Fitting an antibody Fv to a DUF3244 domain

This site on the DUF3244 domain-containing protein from Chitinophagaceae poses a mixed chemical problem. A loop carries a greasy phenylalanine, while the flanking strands offer a lysine, an arginine and polar backbone groups. A binder that covers such a surface must make up for the water it strips from the charged and polar atoms.

Target sequence: MIPQAMLKITEKVKDDILEIVFSDKQLVTKSYSILCEKGSEIMKGKIAGFTQRTCLYIGELKKGKYQFQMDEHTTTTFEII

Starting Fv: VH: QVQLKQSGAELVRPGASVKLSCKASGYTSTDYVMNWLKKRPGQGLEWIARIFLDNRQKYYNENFKDKATLTAEKSSSNVYMQLSSLTSEDSAVYFCARYSESYEDGKFILEIVWGTGTTVTVSS VL: DIVMTQSQKFMSTSGGDRVSITCKTSQNVKKILAWFQQKPGQSPKLLIYSASTRHTGVSDRFTGSGSGTEFIFTISYAQSEDLADYFCHQIYSDVYTFGAGTKLELK

Structure prediction before any mutation:
């Protein structure tokens, strides 16, 4: 059983900002990866603990489809248009 | 107990740059986030940027992305903020602040340790 | 950005009275709201986090309440050592914002 994503993410990004909002508490600092369509990691970073809303600048990424990944169970797709 | 010591006051000319430092004493942990903040009289604090010390990942407030640049030296526990193209609006007290969290016995604990502050005065 | 509004810039106390300070937020921050004390020439001191949790060593005269967009900080018996600037802070969003502060003065 694949668990539901615990986050909401901007599905189609126009303004260089990827907004991520967690649906439950996020009490510890976590790492994330952004993968291109081919599966290669093209961006990584951290989200500070206690934060439930983060806005990531992605303006240097090309238009296309991507995956946002925090752990094995939290993978969400988005598209830069 | 961790203390954050900041460099001394700066008197600078418009158009110049200045590099402020913040050093953590007593511990060598790299598992925290250093934030930089600006305080002008009569105004609320403004968040400038943060740096994660373990991988040097940096995040900037959009209003400061062309003003501030963060760097860090793992070997000396120093974090730096360079302010460029100074104007009178950059005259302020600048703080570094170490934000960290822990989870002990099912309880969330937040720690925020502030530096001593550095006054920057940009002459007219 | 999430705007933090403290409607009172100044408050006066005769000592021993109850003082309450309100912080309103432009967006829902759930309970992820902190209160700081800052005395002249000093660094801020964390008093309350998670809206109502006192930081270690903070007197139980200081309380916090609220959630969402409206928060209240209360000093139950104001004392001379409580004369300071008090401001709210949200870390719900990673674009941190702060209230402009409320100065507690002796009258």
């Amino acid at each position: 059983m694949i668990p539901q994503a615990m986050l909401k993410i901007t599905e189609k990004v126009k303004d260089d900002i990827l907004e991520i909002v967690f649906s439950d508490k996020q009490l510890v600092t976590k790492s994330y990866s952004i993968l291109c369509e081919k599966g290669s990691e093209i961006m990584k970073g951290k989200i500070a603990g206690f934060t439930q809303r983060t806005c990531l600048y992605i303006g240097e990424l090309k238009k296309g489809k991507y995956q946002f990944q925090m752990d094995e169970h939290t993978t969400t797709t988005f598209e830069i248009i | 107990q961790v203390q954050l010591k900041q460099s001394g006051a700066e008197l600078v000319r418009p158009g110049a740059s200045v590099k402020l430092s913040c050093k953590a004493s007593g511990y060598t942990s790299t598992d925290y986030v250093m934030n930089w903040l600006k305080k002008r009289p009569g105004q609320g604090l403004e968040w400038i940027a943060r740096i994660f010390l373990d991988n040097r990942q940096k995040y900037y407030n959009e209003n400061f992305k062309d003003k501030a640049t963060l760097t860090a030296e793992k070997s000396s526990s120093n974090v730096y903020m360079q302010l460029s193209s100074l104007t009178s609006e950059d005259s302020a007290v600048y703080f570094c602040a170490r934000y960290s969290e822990s989870y002990e016995d099912g309880k969330f604990i937040l720690e925020i340790v502030w530096g001593t502050g550095t006054t920057v005065t940009v002459s007219s | 950005d999430i705007v933090m509004t403290q409607s009172q810039k100044f408050m006066s106390t005769s000592g021993g009275d109850r003082v309450s300070i309100t912080c309103k937020t432009s967006q829902n921050v759930k309970k992820i709201l902190a209160w700081f004390q800052q005395k002249p020439g000093q660094s801020p001191k964390l008093l309350i986090y998670s809206a109502s949790t006192r930081h270690t060593g903070v007197s139980d005269r200081f309380t916090g309440s609220g959630s969402g967009t409206e928060f209240i900080f209360t000093i139950s018996y104001a004392q001379s050592e409580d004369l300071a600037d008090y401001f709210c802070h949200q870390i719900y969003s990673d674009v941190y914002t702060f209230g402009a502060g409320t100065k507690l003065e002796l009258k």

Binder residues are marked HC for the heavy chain or LC for the light chain, and numbering runs sequentially along each chain shown. Every effect on binding is judged from computed structures of the complex, so neither structures nor outcomes are measurements.

In the starting model, CDR-H2 meets target K46: HC F52 lies against it, HC D54 forms a salt bridge with it, and HC Y59 hydrogen-bonds to its backbone. HC E101 hydrogen-bonds to target T29. HC F108, LC I32 and LC I91 gather around target F50, and LC residues 92 to 94 run alongside target Q52 to T54. Each variant is built on the best design so far, called the parent.

1. The predicted outcome for HC F108H, LC S50A and LC Y92G, compared with the parent, is a loss. In the parent, HC F108 rests on target L27 and F50, LC S50 grazes that same phenylalanine, and LC Y92 lies against target Q52 and R53 while pairing with their backbone. The variant cannot be placed reliably. Losing hydrophobic cover and loosening CDR-L3 with glycine are both plausible costs.

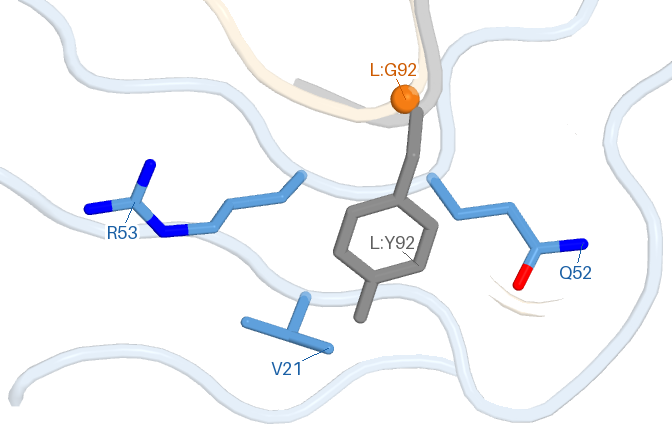
LC Y92G, with the old side chain in gray, the new residue in orange, and target V21, Q52 and R53 in blue. Dashes in these pictures mark polar contacts in a single prediction; the description keeps to bonds found in a majority of the models.

2. Once LC I32F and LC S93A are made, the binder is expected to grip the target more loosely than the parent does. LC I32 in CDR-L1 normally touches target F50, and LC S93 hydrogen-bonds to target R53. Phenylalanine may crowd the first contact, and alanine has no hydroxyl for the second, but there is no dependable model of the variant to check either idea.

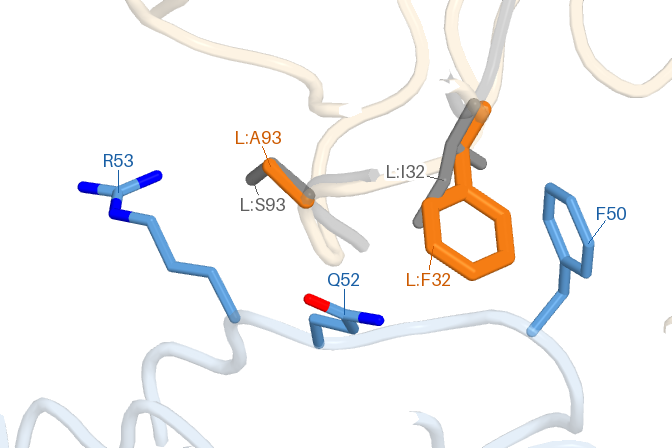
LC I32F and LC S93A with target F50, Q52 and R53.

3. Incorporating HC D54E, HC Y59R and LC D94H reduces predicted affinity. The two HC positions engage target K46 in the parent, while LC D94 hydrogen-bonds to target T54 and the backbone of target R53. The new arrangement is uncertain. Adding an arginine and removing an aspartate makes the binder more positive, which probably suits this basic patch poorly.

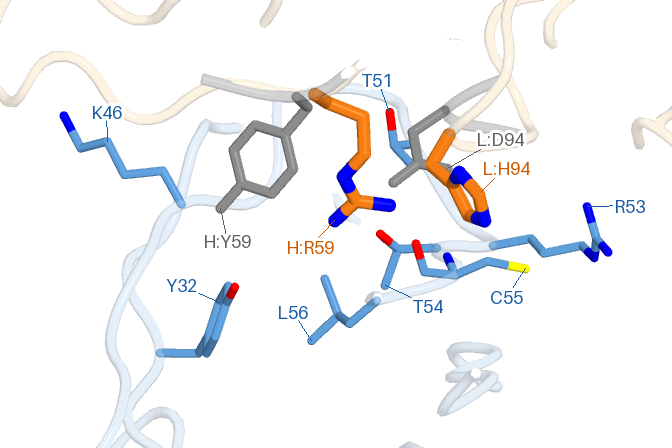
LC D94H and HC Y59R with target residues including K46, R53 and T54.

4. With HC Y59S and LC S93I, the binder is predicted to hold the target more loosely than the parent does. Serine is probably too short to reach the backbone of target K46 as tyrosine does, and the isoleucine side chain cannot hydrogen-bond to target R53. No trustworthy complex emerges, and the two effects cannot be separated.

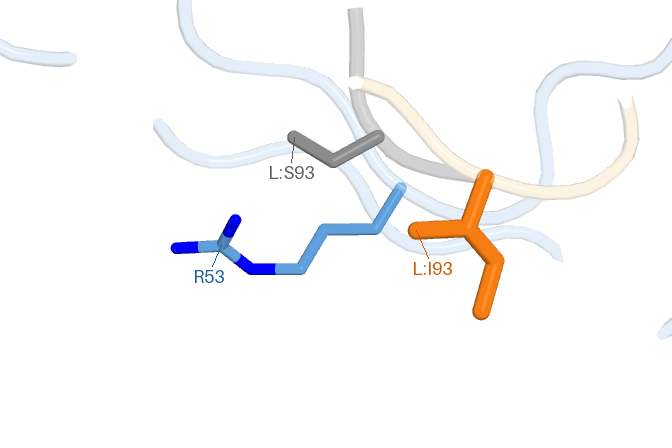
LC S93I with target R53.

5. After LC S50T and LC Y92V, the binder shows a computed loss in affinity relative to the parent. LC S50 only brushes target F50, whereas LC Y92 uses both ring and backbone against target Q52 and R53. A short, branched valine may cover those long side chains less well, although the binding geometry is unresolved and the threonine could also contribute.

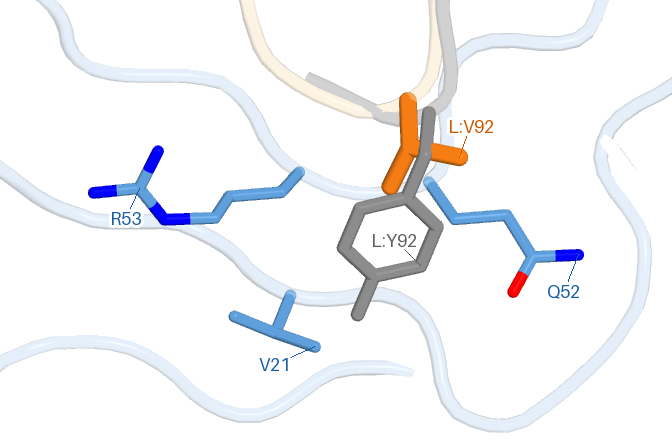
LC Y92V with target V21, Q52 and R53.

6. With HC D54Y, LC I91L and LC S93E, the modelled interaction is reinforced. The binder shifts on the target. HC Y54 gives up the salt bridge and lies against target G45 and K46, while HC D31 takes over pairing with that lysine and HC Q57 gains a hydrogen bond to target T54. LC L91 keeps hydrophobic contact with target F50. LC position 93 loses its bond to target R53, and both new LC residues hydrogen-bond through their backbones to target K25. No single change can claim the gain, and all three enter the new parent.

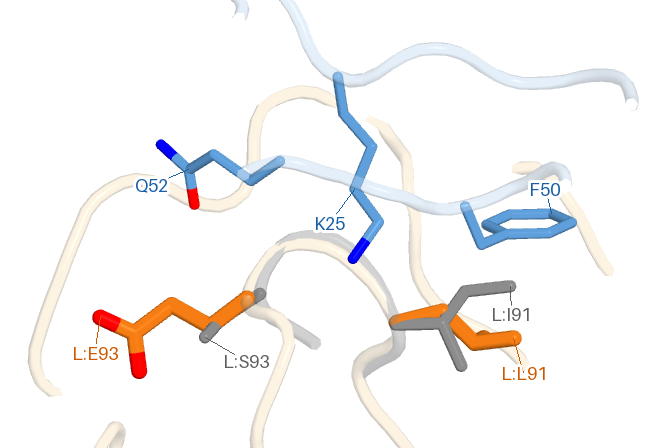
LC I91L and LC S93E with target K25, F50 and Q52.

7. The predicted outcome for LC K30G, set against the parent, is a gain. In the shifted arrangement, this CDR-L1 lysine forms a salt bridge with target D24. Glycine makes no lasting contact, and a hydrogen bond from HC Y59 to target T54 also disappears. The contacts do not explain the improvement, but they do caution against assuming that every salt bridge helps. LC G30 is carried forward.

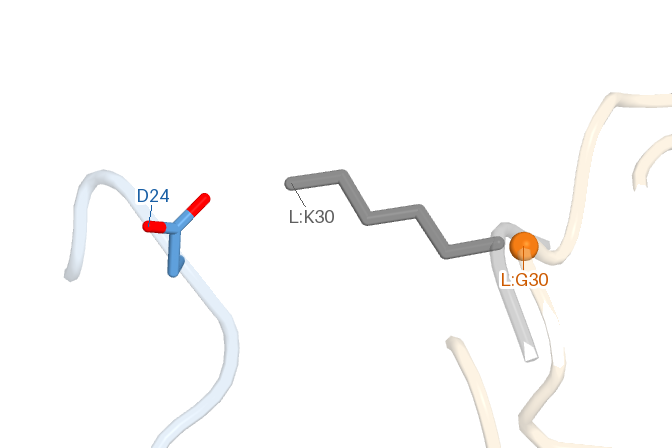
LC K30G with target D24.

8. Once LC L91E is made, the binder is expected to grip far more loosely than the parent does. The leucine sits against target F50, and with glutamate there the model finds no convincing placement. Because this change comes alone, the loss belongs to this position. The likely reason is that a carboxylate must shed water to sit against a phenyl ring and gets little in return.

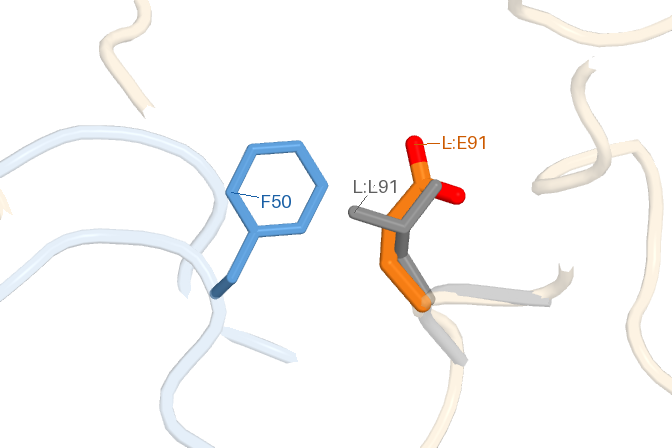
LC L91E with target F50.

9. Incorporating HC Y54S, HC Y103E and LC E93S sharply reduces predicted affinity. In the parent, HC Y54 covers target G45 and K46, HC Y103 in CDR-H3 leans on target V28, and the LC E93 backbone bonds to target K25. The variant has no well-defined binding mode. Serine at HC 54 offers the lysine neither a ring nor a charge, which is one possible cause among the three changes.

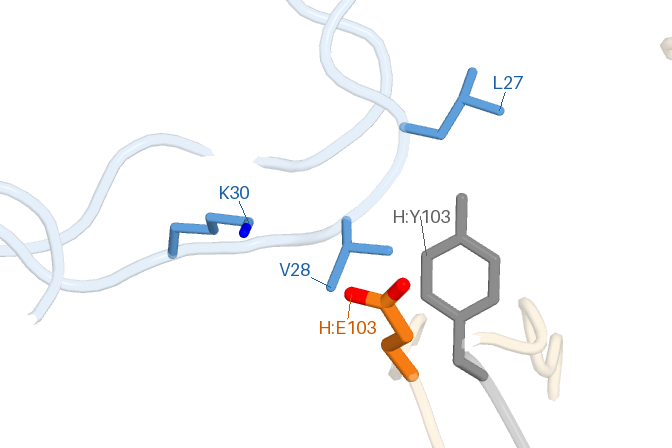
HC Y103E with target L27, V28 and K30.

10. As for HC E101G with LC E93M, this variant is predicted to bind much like the parent. HC E101 contacts target V28, G49 and F50 and hydrogen-bonds to target T29, whereas glycine only skims the surface. LC M93 keeps the backbone bond to target K25. Elsewhere, HC Y99 replaces HC F108 against target F50 and the HC D31 backbone picks up target T29, while HC Y59 and LC Y92 lose hydrogen bonds. These exchanges may roughly cancel. Neither change is kept.

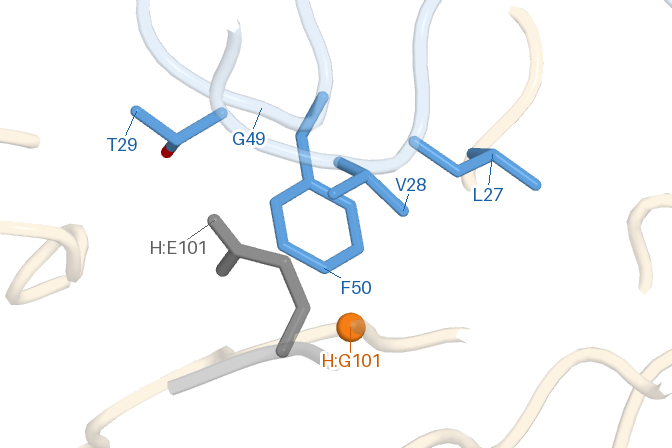
HC E101G with target L27, V28, T29, G49 and F50.

11. After HC Y54D, HC K107D and LC Y92F, the binder shows a large computed loss in affinity relative to the parent. Beforehand, HC Y54 rests on target G45 and K46, the LC Y92 backbone bonds to target K25, and HC K107 has no stable partner on the target. The variant cannot be positioned with confidence, so the contacts leave the cause open.

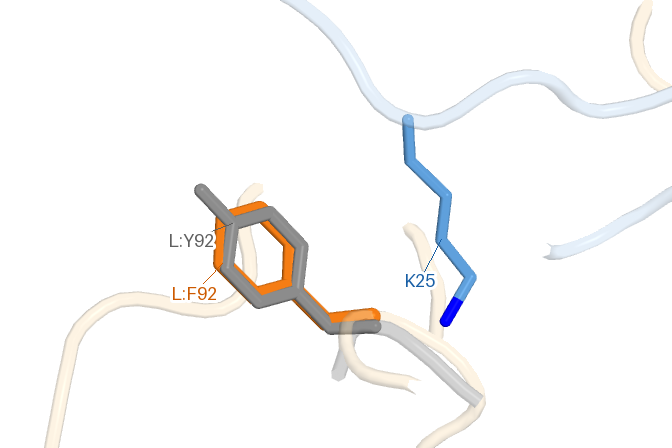
LC Y92F with target K25.

12. With HC Y54D, HC Y103E and LC Y92F, the modelled interaction is strengthened. The binder shifts again, recovering several starting contacts. HC D54 takes back the salt bridge to target K46 from HC D31, and HC Q57 and HC Y59 bond to the backbone of target K44 and K46, respectively. LC F92 lies against target Q52 and R53 and pairs with their backbone. HC E103 gives up the contact with target V28.

This variant differs from variant 11 only in carrying HC Y103E instead of HC K107D. Where the acid goes in CDR-H3, or whether the lysine stays, therefore seems to matter, though neither HC E103 here nor HC K107 in the parent steadily touches the target. All three changes join the parent.

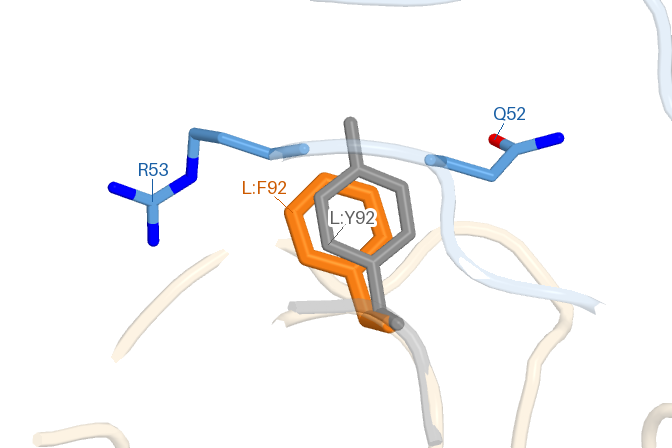
LC Y92F with target Q52 and R53.

13. For HC N55I and HC Y59F, the predicted outcome is a gain over the parent. Asparagine at HC 55 hardly reaches target K46, but isoleucine settles against target G45 and K46. A glycine and the hydrocarbon stem of a lysine plausibly make a good seat for a nonpolar side chain. HC F59, lacking the hydroxyl, loses its bond to the target K46 backbone, and HC Q57 moves over from target K44 to supply one. Both changes are kept, with their separate contributions unknown.

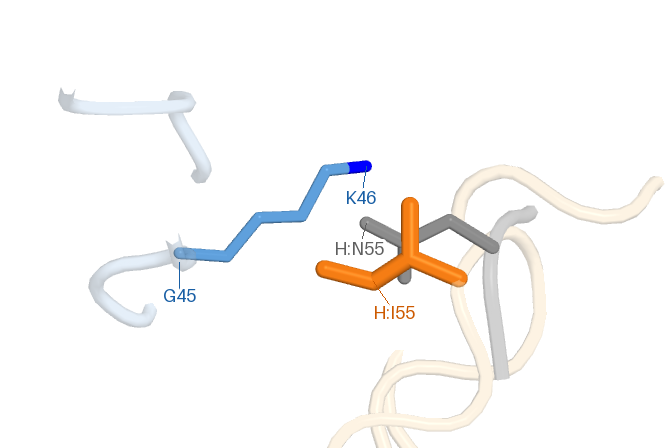
HC N55I with target G45 and K46.

14. Once HC F52N and LC E93N are made, the expected grip is far looser than the parent's. HC F52 spans target T29, K46, I47 and A48, and LC E93 by now forms a salt bridge with target R53. Small, neutral asparagine can reproduce neither the broad ring nor the charge. Either loss could explain why the variant finds no reliable fit.

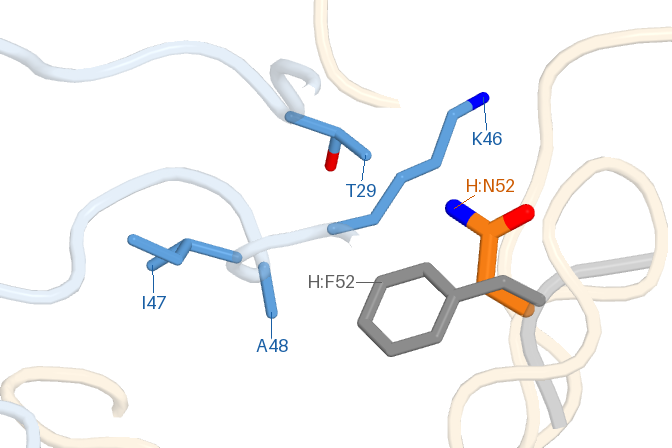
HC F52N with target T29, K46, I47 and A48.

15. Incorporating LC L91P and LC F92L lowers predicted affinity. Where leucine presses on target F50, proline only grazes target G49, F50 and T51. LC L92 preserves the backbone pairing and the contact with target Q52 but no longer lies against target R53. New contacts from LC I32 to target Q52 and from LC E93 to target R53 apparently fall short of compensating. This suggests that CDR-L3 needs side-chain coverage as well as backbone hydrogen bonds.

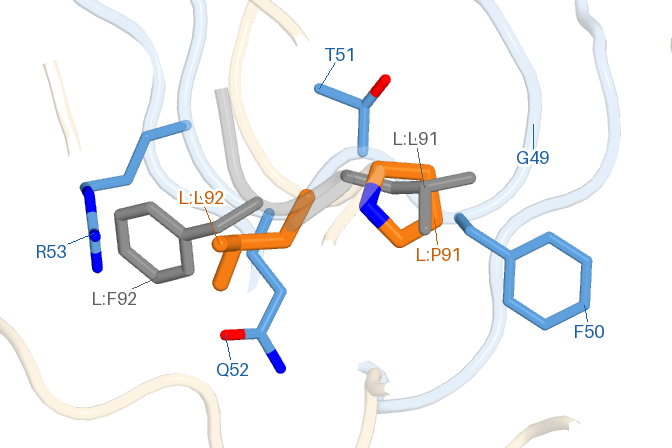
LC F92L and LC L91P with target G49 through R53.

16. With HC D54S, LC I32Y and LC F92Y, the binder is predicted to hold far more loosely than the parent does. Serine cannot keep the salt bridge to target K46, and tyrosine at LC 32 may crowd target F50. Tyrosine at LC 92 already fits against target Q52 and R53 in the starting design, making it a less obvious suspect. Without a credible structure for the variant, these remain inferences.

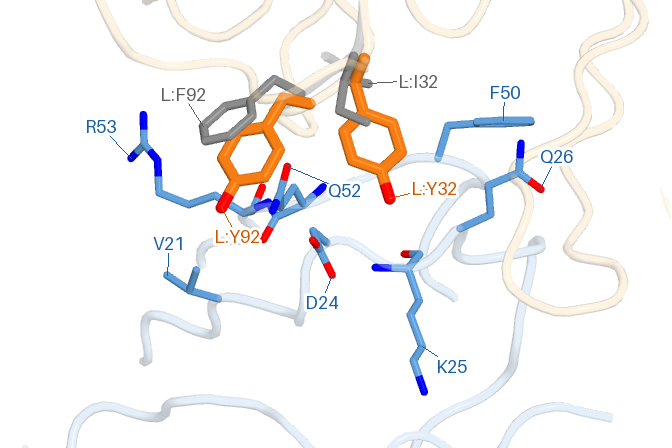
LC F92Y and LC I32Y with target residues including F50, Q52 and R53.

The best design overall is variant 13, which has a confidently modelled interface and is predicted to bind far better than the start. It carries HC N55I, Y59F and Y103E, together with LC K30G, I91L, Y92F and S93E. HC 54 has returned to aspartate.

Final Fv: VH: QVQLKQSGAELVRPGASVKLSCKASGYTSTDYVMNWLKKRPGQGLEWIARIFLDIRQKFYNENFKDKATLTAEKSSSNVYMQLSSLTSEDSAVYFCARYSESEEDGKFILEIVWGTGTTVTVSS VL: DIVMTQSQKFMSTSGGDRVSITCKTSQNVGKILAWFQQKPGQSPKLLIYSASTRHTGVSDRFTGSGSGTEFIFTISYAQSEDLADYFCHQLFEDVYTFGAGTKLELK

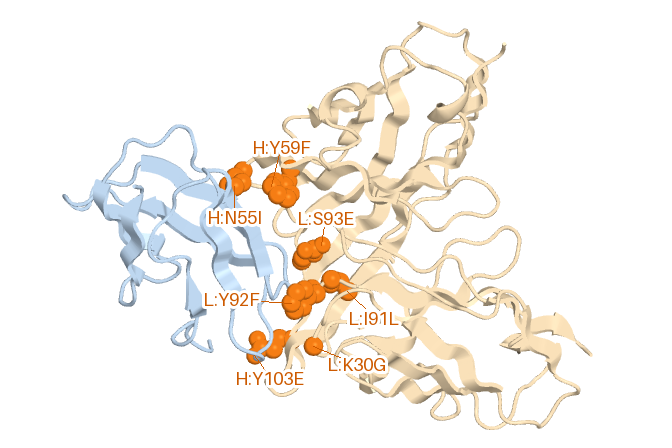
The final complex, with the target in pale blue, the binder in pale orange, and side chains that differ from the start as orange spheres.

The predictions favor a nonpolar surround for target F50, supplied by LC L91, LC I32, LC Y49 and HC L110. Around target K46, they favor a ring at HC 52, an aspartate at HC 54 and an aliphatic side chain at HC 55, with HC Q57 satisfying the target backbone. Tyrosine also serves at HC 54, in a shifted arrangement. Along target Q52 to C55, they favor an aromatic residue with paired backbone at LC 92, an acid at LC 93 facing target R53, and a hydrogen-bonding aspartate at LC 94. HC E101 bonds to target T29 but appears replaceable, at least in one earlier parent.

The clearest thing the predictions disfavor is a negative charge at LC 91. More tentatively, since these changes come in groups, they disfavor proline there, large rings at LC 32, nonaromatic residues at LC 92, small neutral side chains at HC 52 or 54, and added positive charge facing the target's basic strands.